Researcher: The target is a putative pre-16S rRNA nuclease from Desulfovibrionales: MMKYLAVDYGEKRVGLAVSDPAGKLAFPFKTLHNHGKKALADELVALMDEHAVDAVVIGLPVPEQGLSTDQALNAVAEAPEDSTLVMRQIRNLAASLARRTDRPILFEDETLSSFDAEETLKARGLSGTALAEVVDQQAAVHILETYLARGENL

The starting minibinder is: DDDDDEQIIATFVLLLIRLEKAFKKGDKETFEIFLEYLEEWVAEHFGKSERKKLDALFKELEEDDEKDFRDIEEKLIKEFREILRRRRRRR

Folding the sequences together gives this model.
Amino acid sequence: MMKYLAVDYGEKRVGLAVSDPAGKLAFPFKTLHNHGKKALADELVALMDEHAVDAVVIGLPVPEQGLSTDQALNAVAEAPEDSTLVMRQIRNLAASLARRTDRPILFEDETLSSFDAEETLKARGLSGTALAEVVDQQAAVHILETYLARGENL
Amino acid sequence: DDDDDEQIIATFVLLLIRLEKAFKKGDKETFEIFLEYLEEWVAEHFGKSERKKLDALFKELEEDDEKDFRDIEEKLIKEFREILRRRRRRR
């Protein structure tokens, strides 16, 4: 059984989610400010050490088509120089992580969710930056839920 | 500081929303696992004496009865904000 950290990468903010130790459920965790790829990789490894995380799952924003996990990995590994900027940034983050940890670095297709957390969160008194940060955490939860659901059918 | 407090309470509220979904579905296993996570998450932020009222409210949620989840949730959010307010005054 493995504990996972999921990453919703963004240029300004990075939303994080963690699983329980058995890898059954996904929980919103934290939102980081992105201060550059090296600093982000250092911060992620420190969090994984502190919270006994075994593996990291990075979301892949695939623009106009669903990709299998294998296709997404190929897109990250084989991305041409004119690929999307975000895919290159994710590849660079993954490389930075791989230099810093032996933990598995995994990828999940980022499927847009119709979960409307914003109105529910506003009804409980959230607004502004705090609301945006939690929405980012919910995106990371969705990435992790998708990844975990894939594994349960084996 | 104050921005960190606002993210922490926002995360707490999102956790409560997800716990409420498990409660409404009647999924006791998911509810219990999520509640345990939430209690541990709170313990990472607050000392035992600070969170005494939160712990009592979590115990109310564990009881298998027909209590109004939203009523307990409102009390949890209020107490969480109060703990953060007390910490701010001591700084």
């Amino acid at each position: 059984m493995m504990k996972y950290l999921a990453v919703d990468y963004g240029e300004k903010r990075v939303g994080l989610a963690v699983s329980d130790p058995a890898g059954k459920l996904a929980f919103p965790f934290k939102t980081l400010h992105n201060h550059g790829k090296k600093a982000l990789a250092d911060e992620l490894v420190a969090l994984m050490d502190e919270h006994a995380v075994d593996a990291v799952v990075i979301g892949l924003p695939v623009p106009e088509q669903g990709l299998s996990t294998d296709q997404a990995l190929n897109a990250v590994a084989e991305a041409p120089e004119d690929s999307t900027l975000v895919m290159r940034q994710i590849r660079n983050l993954a490389a930075s992580l791989a230099r810093r940890t032996d933990r598995p670095i995994l990828f999940e297709d980022e499927t847009l969710s119709s979960f409307d957390a914003e109105e529910t969160l506003k009804a409980r008194g959230l607004s502004g930056t705090a609301l945006a940060e939690v929405v980012d955490q919910q995106a990371a939860v969705h990435i992790l839920e998708t990844y975990l659901a894939r594994g349960e059918n084996l | 500081d104050d921005d960190d407090d606002e993210q922490i309470i926002a995360t707490f509220v999102l956790l409560l929303i997800r716990l409420e979904k498990a409660f409404k579905k009647g999924d006791k296993e998911t509810f219990e696992i999520f509640l345990e996570y939430l209690e541990e998450w709170v313990a990472e932020h607050f000392g035992k004496s600070e969170r005494k009222k939160l712990d009592a409210l979590f115990k109310e949620l564990e009881e298998d009865d027909e209590k109004d989840f939203r009523d307990i949730e409102e009390k949890l959010i209020k107490e969480f904000r109060e703990i953060l307010r007390r910490r701010r005054r001591r700084r």

Modeller: All structures and outcomes here are computed rather than measured, so any effect on binding is a prediction.

Researcher: What does T30D do in the binder's second helix?

Modeller: It ranks about level with the starting design and is not kept. Threonine rests against the target's loop residue L25. Aspartate holds that contact and adds a salt bridge to the target's K24, but the new charge pair brings no evident gain.

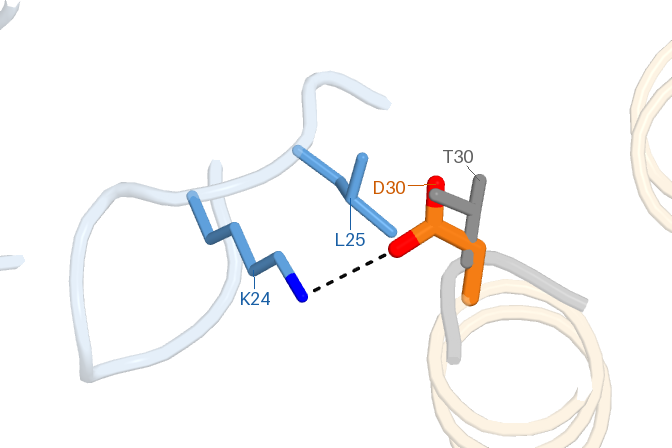
T30D beside the target's K24 and L25, with the old side chain gray, the new one orange and target residues blue. Dashes in these pictures mark polar contacts in a single prediction; the description keeps to bonds found in a majority of the models.

Researcher: How about K21I+F34V?

Modeller: That variant ranks lower. Binder position 21 makes no lasting contact with either side chain. At 34, in the second helix, valine still reaches the target's F27, though it probably covers the ring less well than phenylalanine. The binder's Q7 also loses the target's T31, and I can't separate the two mutations' effects.

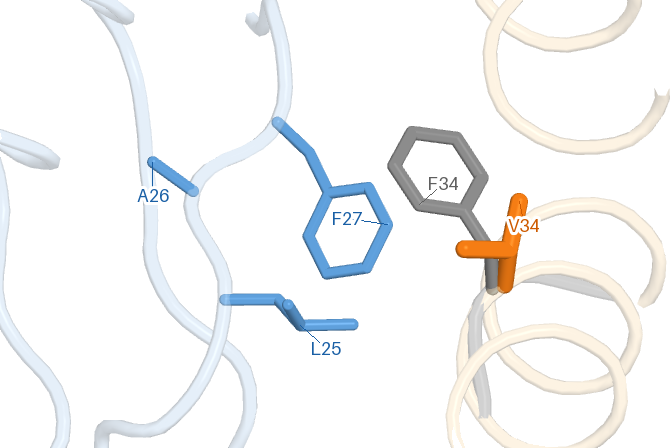
F34V with the target's L25, A26 and F27.

Researcher: And L15I+R18I, both in the first helix?

Modeller: The pair ranks lower too. The binder's L15 lies against the target's F27 and P28, whereas isoleucine, branching closer to the backbone, reaches only P28. At binder position 18, isoleucine keeps arginine's contact with P28 but cannot form its salt bridge to the target's E145. Either loss could matter.

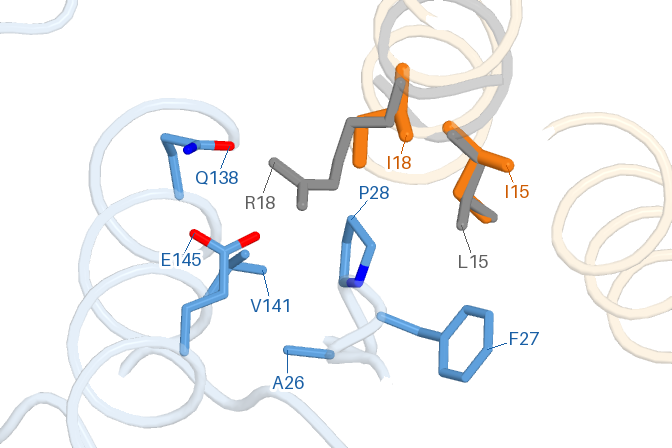
L15I+R18I near the target's F27, P28 and E145.

Researcher: What happens with Y37R+E73K?

Modeller: It ranks far lower, and the prediction finds no reliable placement for the binder. In the starting design, the binder's Y37 covers the target's V18 and F27, while E73, in the fourth helix, pairs with the target's R124. Putting charge on a hydrophobic patch could be costly, as could facing an arginine with lysine.

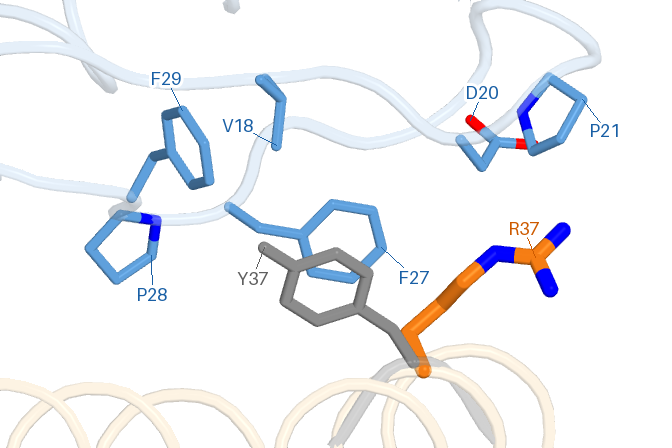
Y37R, laid onto the earlier design's pose, with the target's V18, F27 and P28.

Researcher: What about A10V alone?

Modeller: This also ranks far lower, with no dependable binding position. The alanine in the binder's first helix nestles among the target's L126, A130 and V134. I infer that the space is too tight for a branched side chain, even a hydrophobic one.

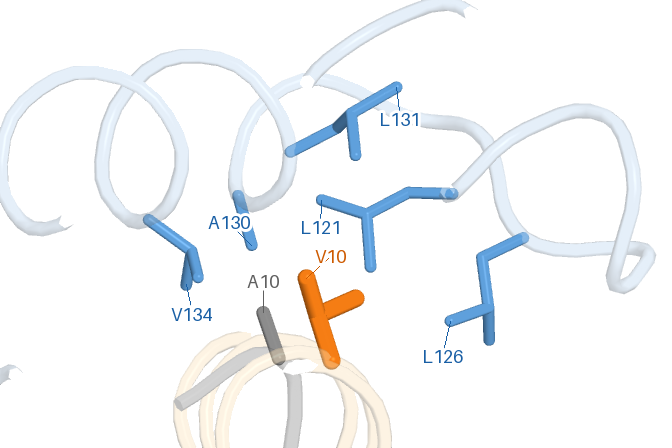
A10V among the target's L126, A130 and V134.

Researcher: How does R81K fare in the fourth helix?

Modeller: It ranks higher and becomes the working design. Arginine only grazes the target's G125 and L126, and lysine makes no persistent contact. Elsewhere, the binder's R18 gains a hydrogen bond to the target's Q138. The benefit may be indirect, since the contacts at position 81 don't explain it.

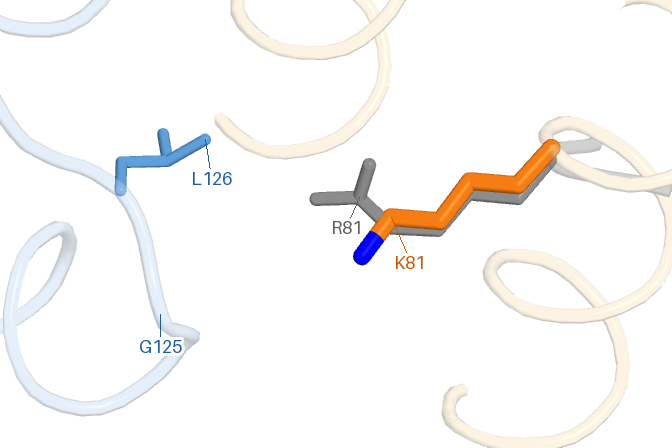
R81K near the target's G125 and L126.

Researcher: With that in place, what does Q7V+K21R give?

Modeller: A far lower rank than the working design. The binder's Q7, early in the first helix, hydrogen-bonds to the target's T31 backbone and to E133 and Q137. Valine has no polar group for those bonds and simply sits against the target's A130 and E133. The binder's new R21 reaches the target's F115. The lost bonds are the likelier cause, though both mutations are in play.

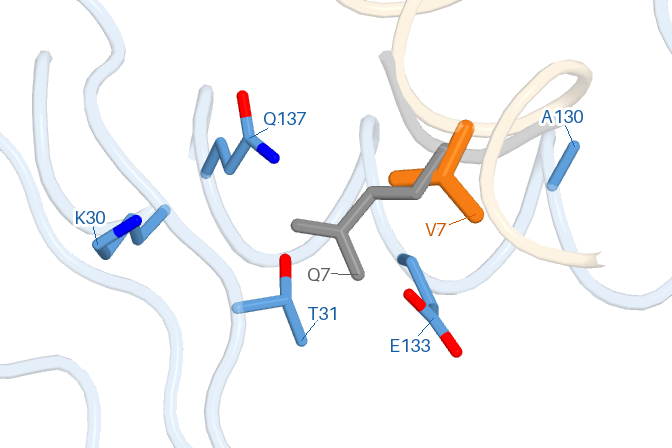
Q7V with the target's T31, A130, E133 and Q137.

Researcher: And Q7E+Y37F?

Modeller: Again the variant ranks far lower. Glutamate keeps the bond to the target's T31 backbone, but loses those to E133 and Q137 and brings a negative charge close to E133. At binder position 37, phenylalanine covers the target's V18 and F27 as tyrosine does. That makes me suspect the glutamate.

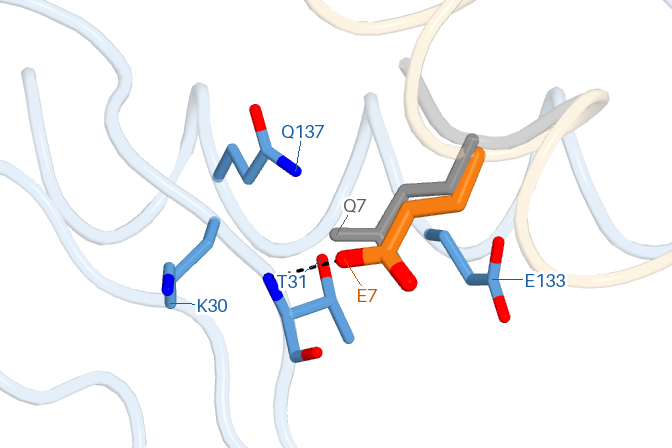
Q7E beside the target's T31, E133 and Q137.

Researcher: Where does E6Y+Y37K land?

Modeller: It ranks far below the working design. The binder's E6 hardly reaches the target, while tyrosine meets the target's L126 and L131 and hydrogen-bonds to the S127 backbone. However, lysine at binder position 37 touches F27 without V18, and the binder's Q7 gives up its bonds to the target's T31 and Q137 for one to the A130 backbone. The new contacts may come at the expense of better ones.

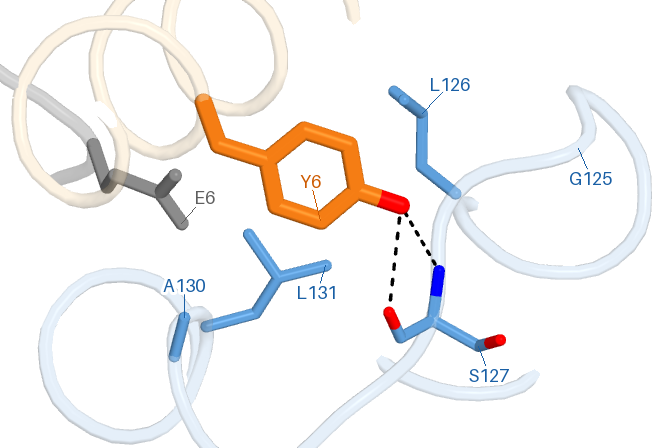
E6Y with the target's L126, S127 and L131.

Researcher: What about I17M+R18K in the first helix?

Modeller: These substitutions rank far lower, conservative as they look. The binder's I17 fits against the target's helical residues T120, L121 and R124; methionine keeps only L121 and turns to F115. Lysine at binder position 18 preserves the salt bridge to the target's E145 but drops the hydrogen bond to Q138. The binder's Q7 also loses its bonds to the target's E133 and Q137, so the disturbance seems to spread along the helix.

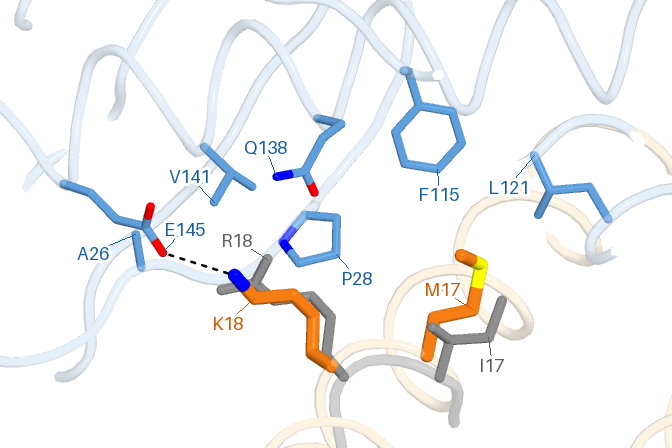
I17M+R18K near the target's F115, L121, Q138 and E145.

Researcher: How does V13I+Y37F compare?

Modeller: It ranks higher, and both mutations join R81K in the working design. In the binder's first helix, isoleucine meets the target's R124 and L126 as valine does, perhaps filling the space better. Phenylalanine stays on the target's V18 and F27, a hydrophobic surface that appears not to need tyrosine's hydroxyl. The binder's R18 also gains a bond to the target's A26 backbone. Neither mutation can take sole credit, but Y37F now looks less likely to explain the Q7E+Y37F result.

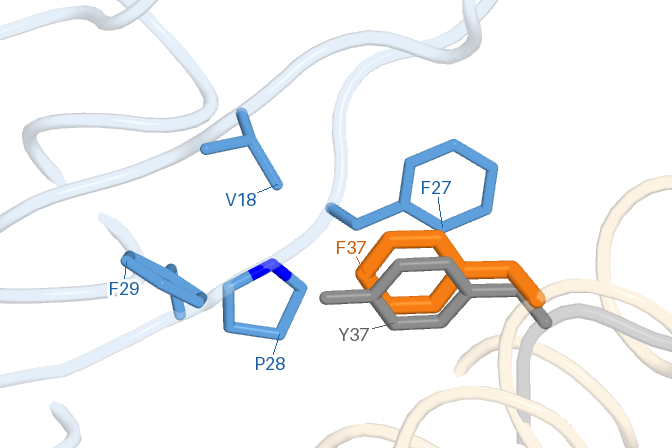
Y37F with the target's V18, F27 and P28.

Researcher: What comes of A10G+L14M?

Modeller: The combination ranks lower. Glycine at binder position 10 only brushes the target's L126 and V134. The binder's L14 sits centrally among the target's P28, L121 and V134, and the longer, more flexible methionine adds F115, A117 and Q138. Meanwhile, the binder's I13 loses the target's L126, and R18 its bond to the A26 backbone. Wider reach need not mean a better fit, though either mutation could be responsible.

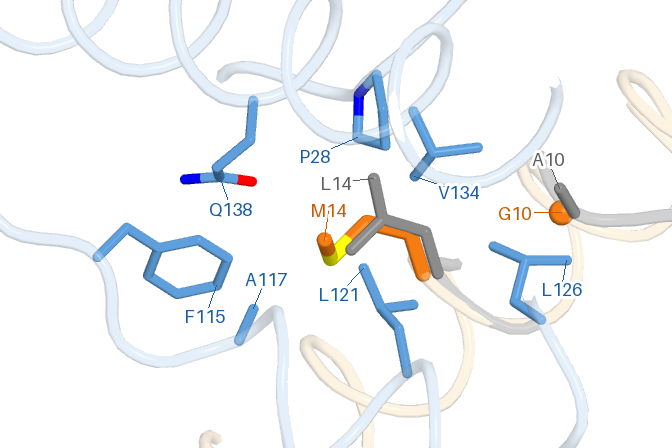
A10G+L14M among the target's P28, F115, L121, L126 and V134.

Researcher: And E73V by itself?

Modeller: The rank is essentially unchanged, so the working design stays. Valine gives up the salt bridge to the target's R124 and scarcely meets that residue, while the binder's I13, L14 and I17 trade some contacts. The bridge appears dispensable, which also hints that its loss alone doesn't account for Y37R+E73K.

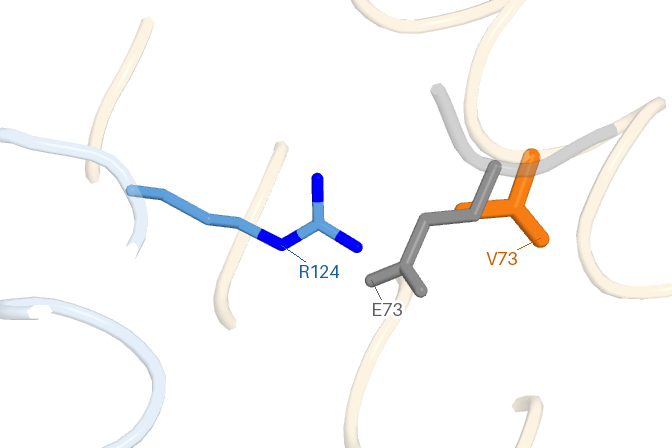
E73V beside the target's R124.

Researcher: What does L14D+L15F do?

Modeller: It ranks far lower, leaving the binder's placement uncertain. Both leucines adjoin the target's P28, and L14 also meets the target's L121 and V134. Burying aspartate in such nonpolar surroundings is probably expensive, although phenylalanine might also crowd its site.

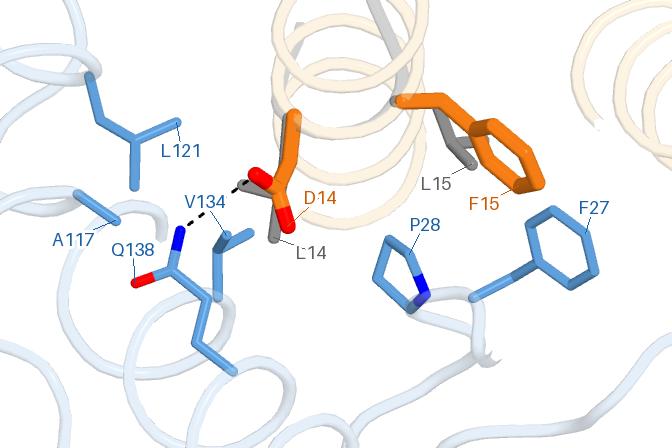
L14D+L15F with the target's F27, P28, L121 and V134.

Researcher: How about R18F+E73S?

Modeller: This one ranks about the same and is not carried forward. Phenylalanine at binder position 18 loses arginine's polar links to the target's A26, Q138 and E145, but lies against P28, F115 and V141. Serine at 73 gives up the bridge to the target's R124. Hydrophobic contact from the ring may make up for the lost polar bonds.

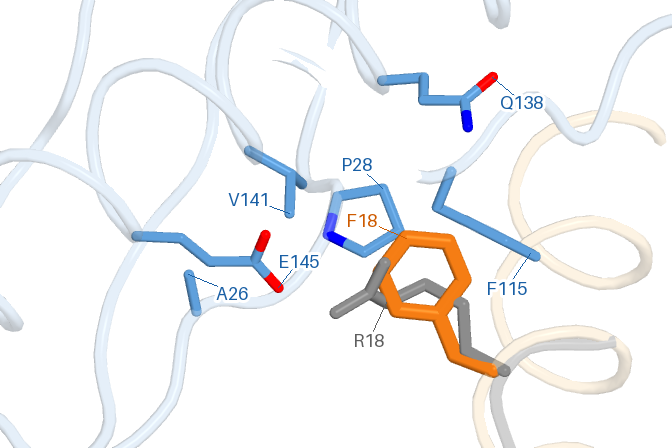
R18F near the target's P28, F115, V141 and E145.

Researcher: What happens with Q7T?

Modeller: It ranks lower. Threonine still hydrogen-bonds to the target's E133, but seems too short to reach the T31 backbone and Q137. The binder's R18 also loses its bond to the target's A26. As a lone mutation, this is the cleanest evidence that glutamine matters at position 7.

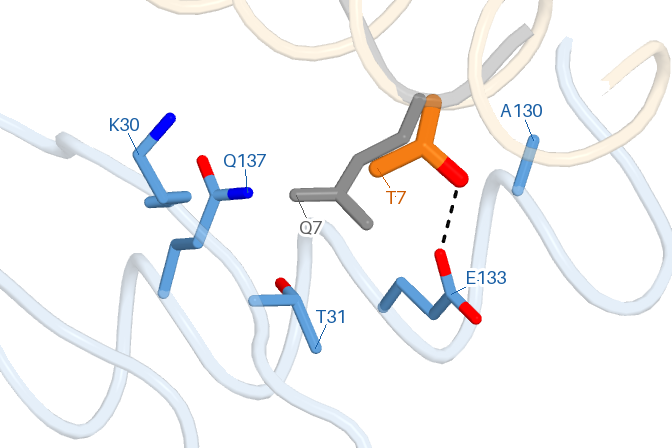
Q7T with the target's T31, E133 and Q137.

Researcher: And A10G+T30D?

Modeller: Together they rank higher, and both are kept. Glycine at binder position 10 makes only glancing contact with the target's L121, L126 and V134, perhaps letting the first helix settle more comfortably. The binder's D30 pairs with the target's K24 while staying against L25, and the binder's I33 gains contact with the target's D20. T30D alone makes no difference in the starting design, and A10G ranks lower alongside L14M, so the gain may depend on context and can't be assigned to either.

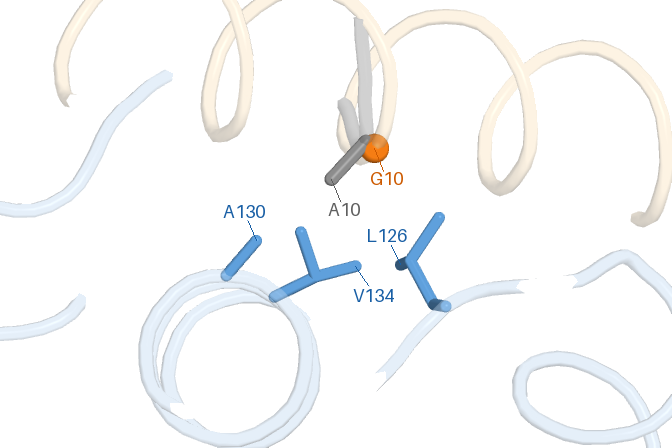
A10G beside the target's L126, A130 and V134.

Researcher: Which design is best overall?

Modeller: The one carrying A10G+V13I+T30D+Y37F+R81K, which ranks far higher than the start and has a confidently predicted interface: DDDDDEQIIGTFILLLIRLEKAFKKGDKEDFEIFLEFLEEWVAEHFGKSERKKLDALFKELEEDDEKDFRDIEEKLIKEFKEILRRRRRRR

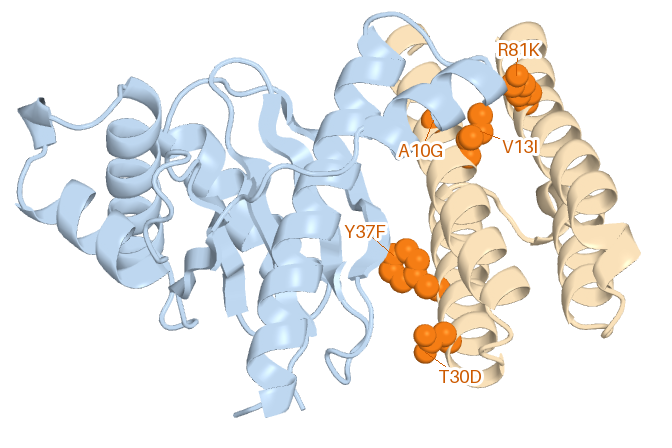
The final complex, with the target pale blue, the binder pale orange and side chains that differ from the start as orange spheres.

Researcher: So what does this target want from a binder?

Modeller: The predictions favor a first helix anchored by glutamine at position 7, whose length and neutral amide suit the target's T31, E133 and Q137. The binder's T11 adds a hydrogen bond to Q137. Position 10 should stay small, glycine or alanine. Aliphatic side chains at 13, 14, 15 and 17 cover the target's F27, P28, L121, R124 and V134, with leucine favored at 14 and 15 and isoleucine at 17, though those preferences rest on paired mutations. At 18, arginine links to the target's Q138 and E145, and phenylalanine may be an alternative.

On the second helix, the predictions favor aromatic rings at 34 and 37 over the target's F27 and V18. Acidic residues at binder positions 29 and 30 complement the target's K24, and those at 20 and 73 its R124, but peripheral salt bridges seem secondary: adding one at 30 or removing the one at 73 changes little alone. Away from steady contact, lysine is preferred to arginine at 81.

The changes to avoid are branched bulk at 10, a shorter or acidic side chain at 7, and charge at 14 or 37, where the predicted complex calls for hydrophobic contact.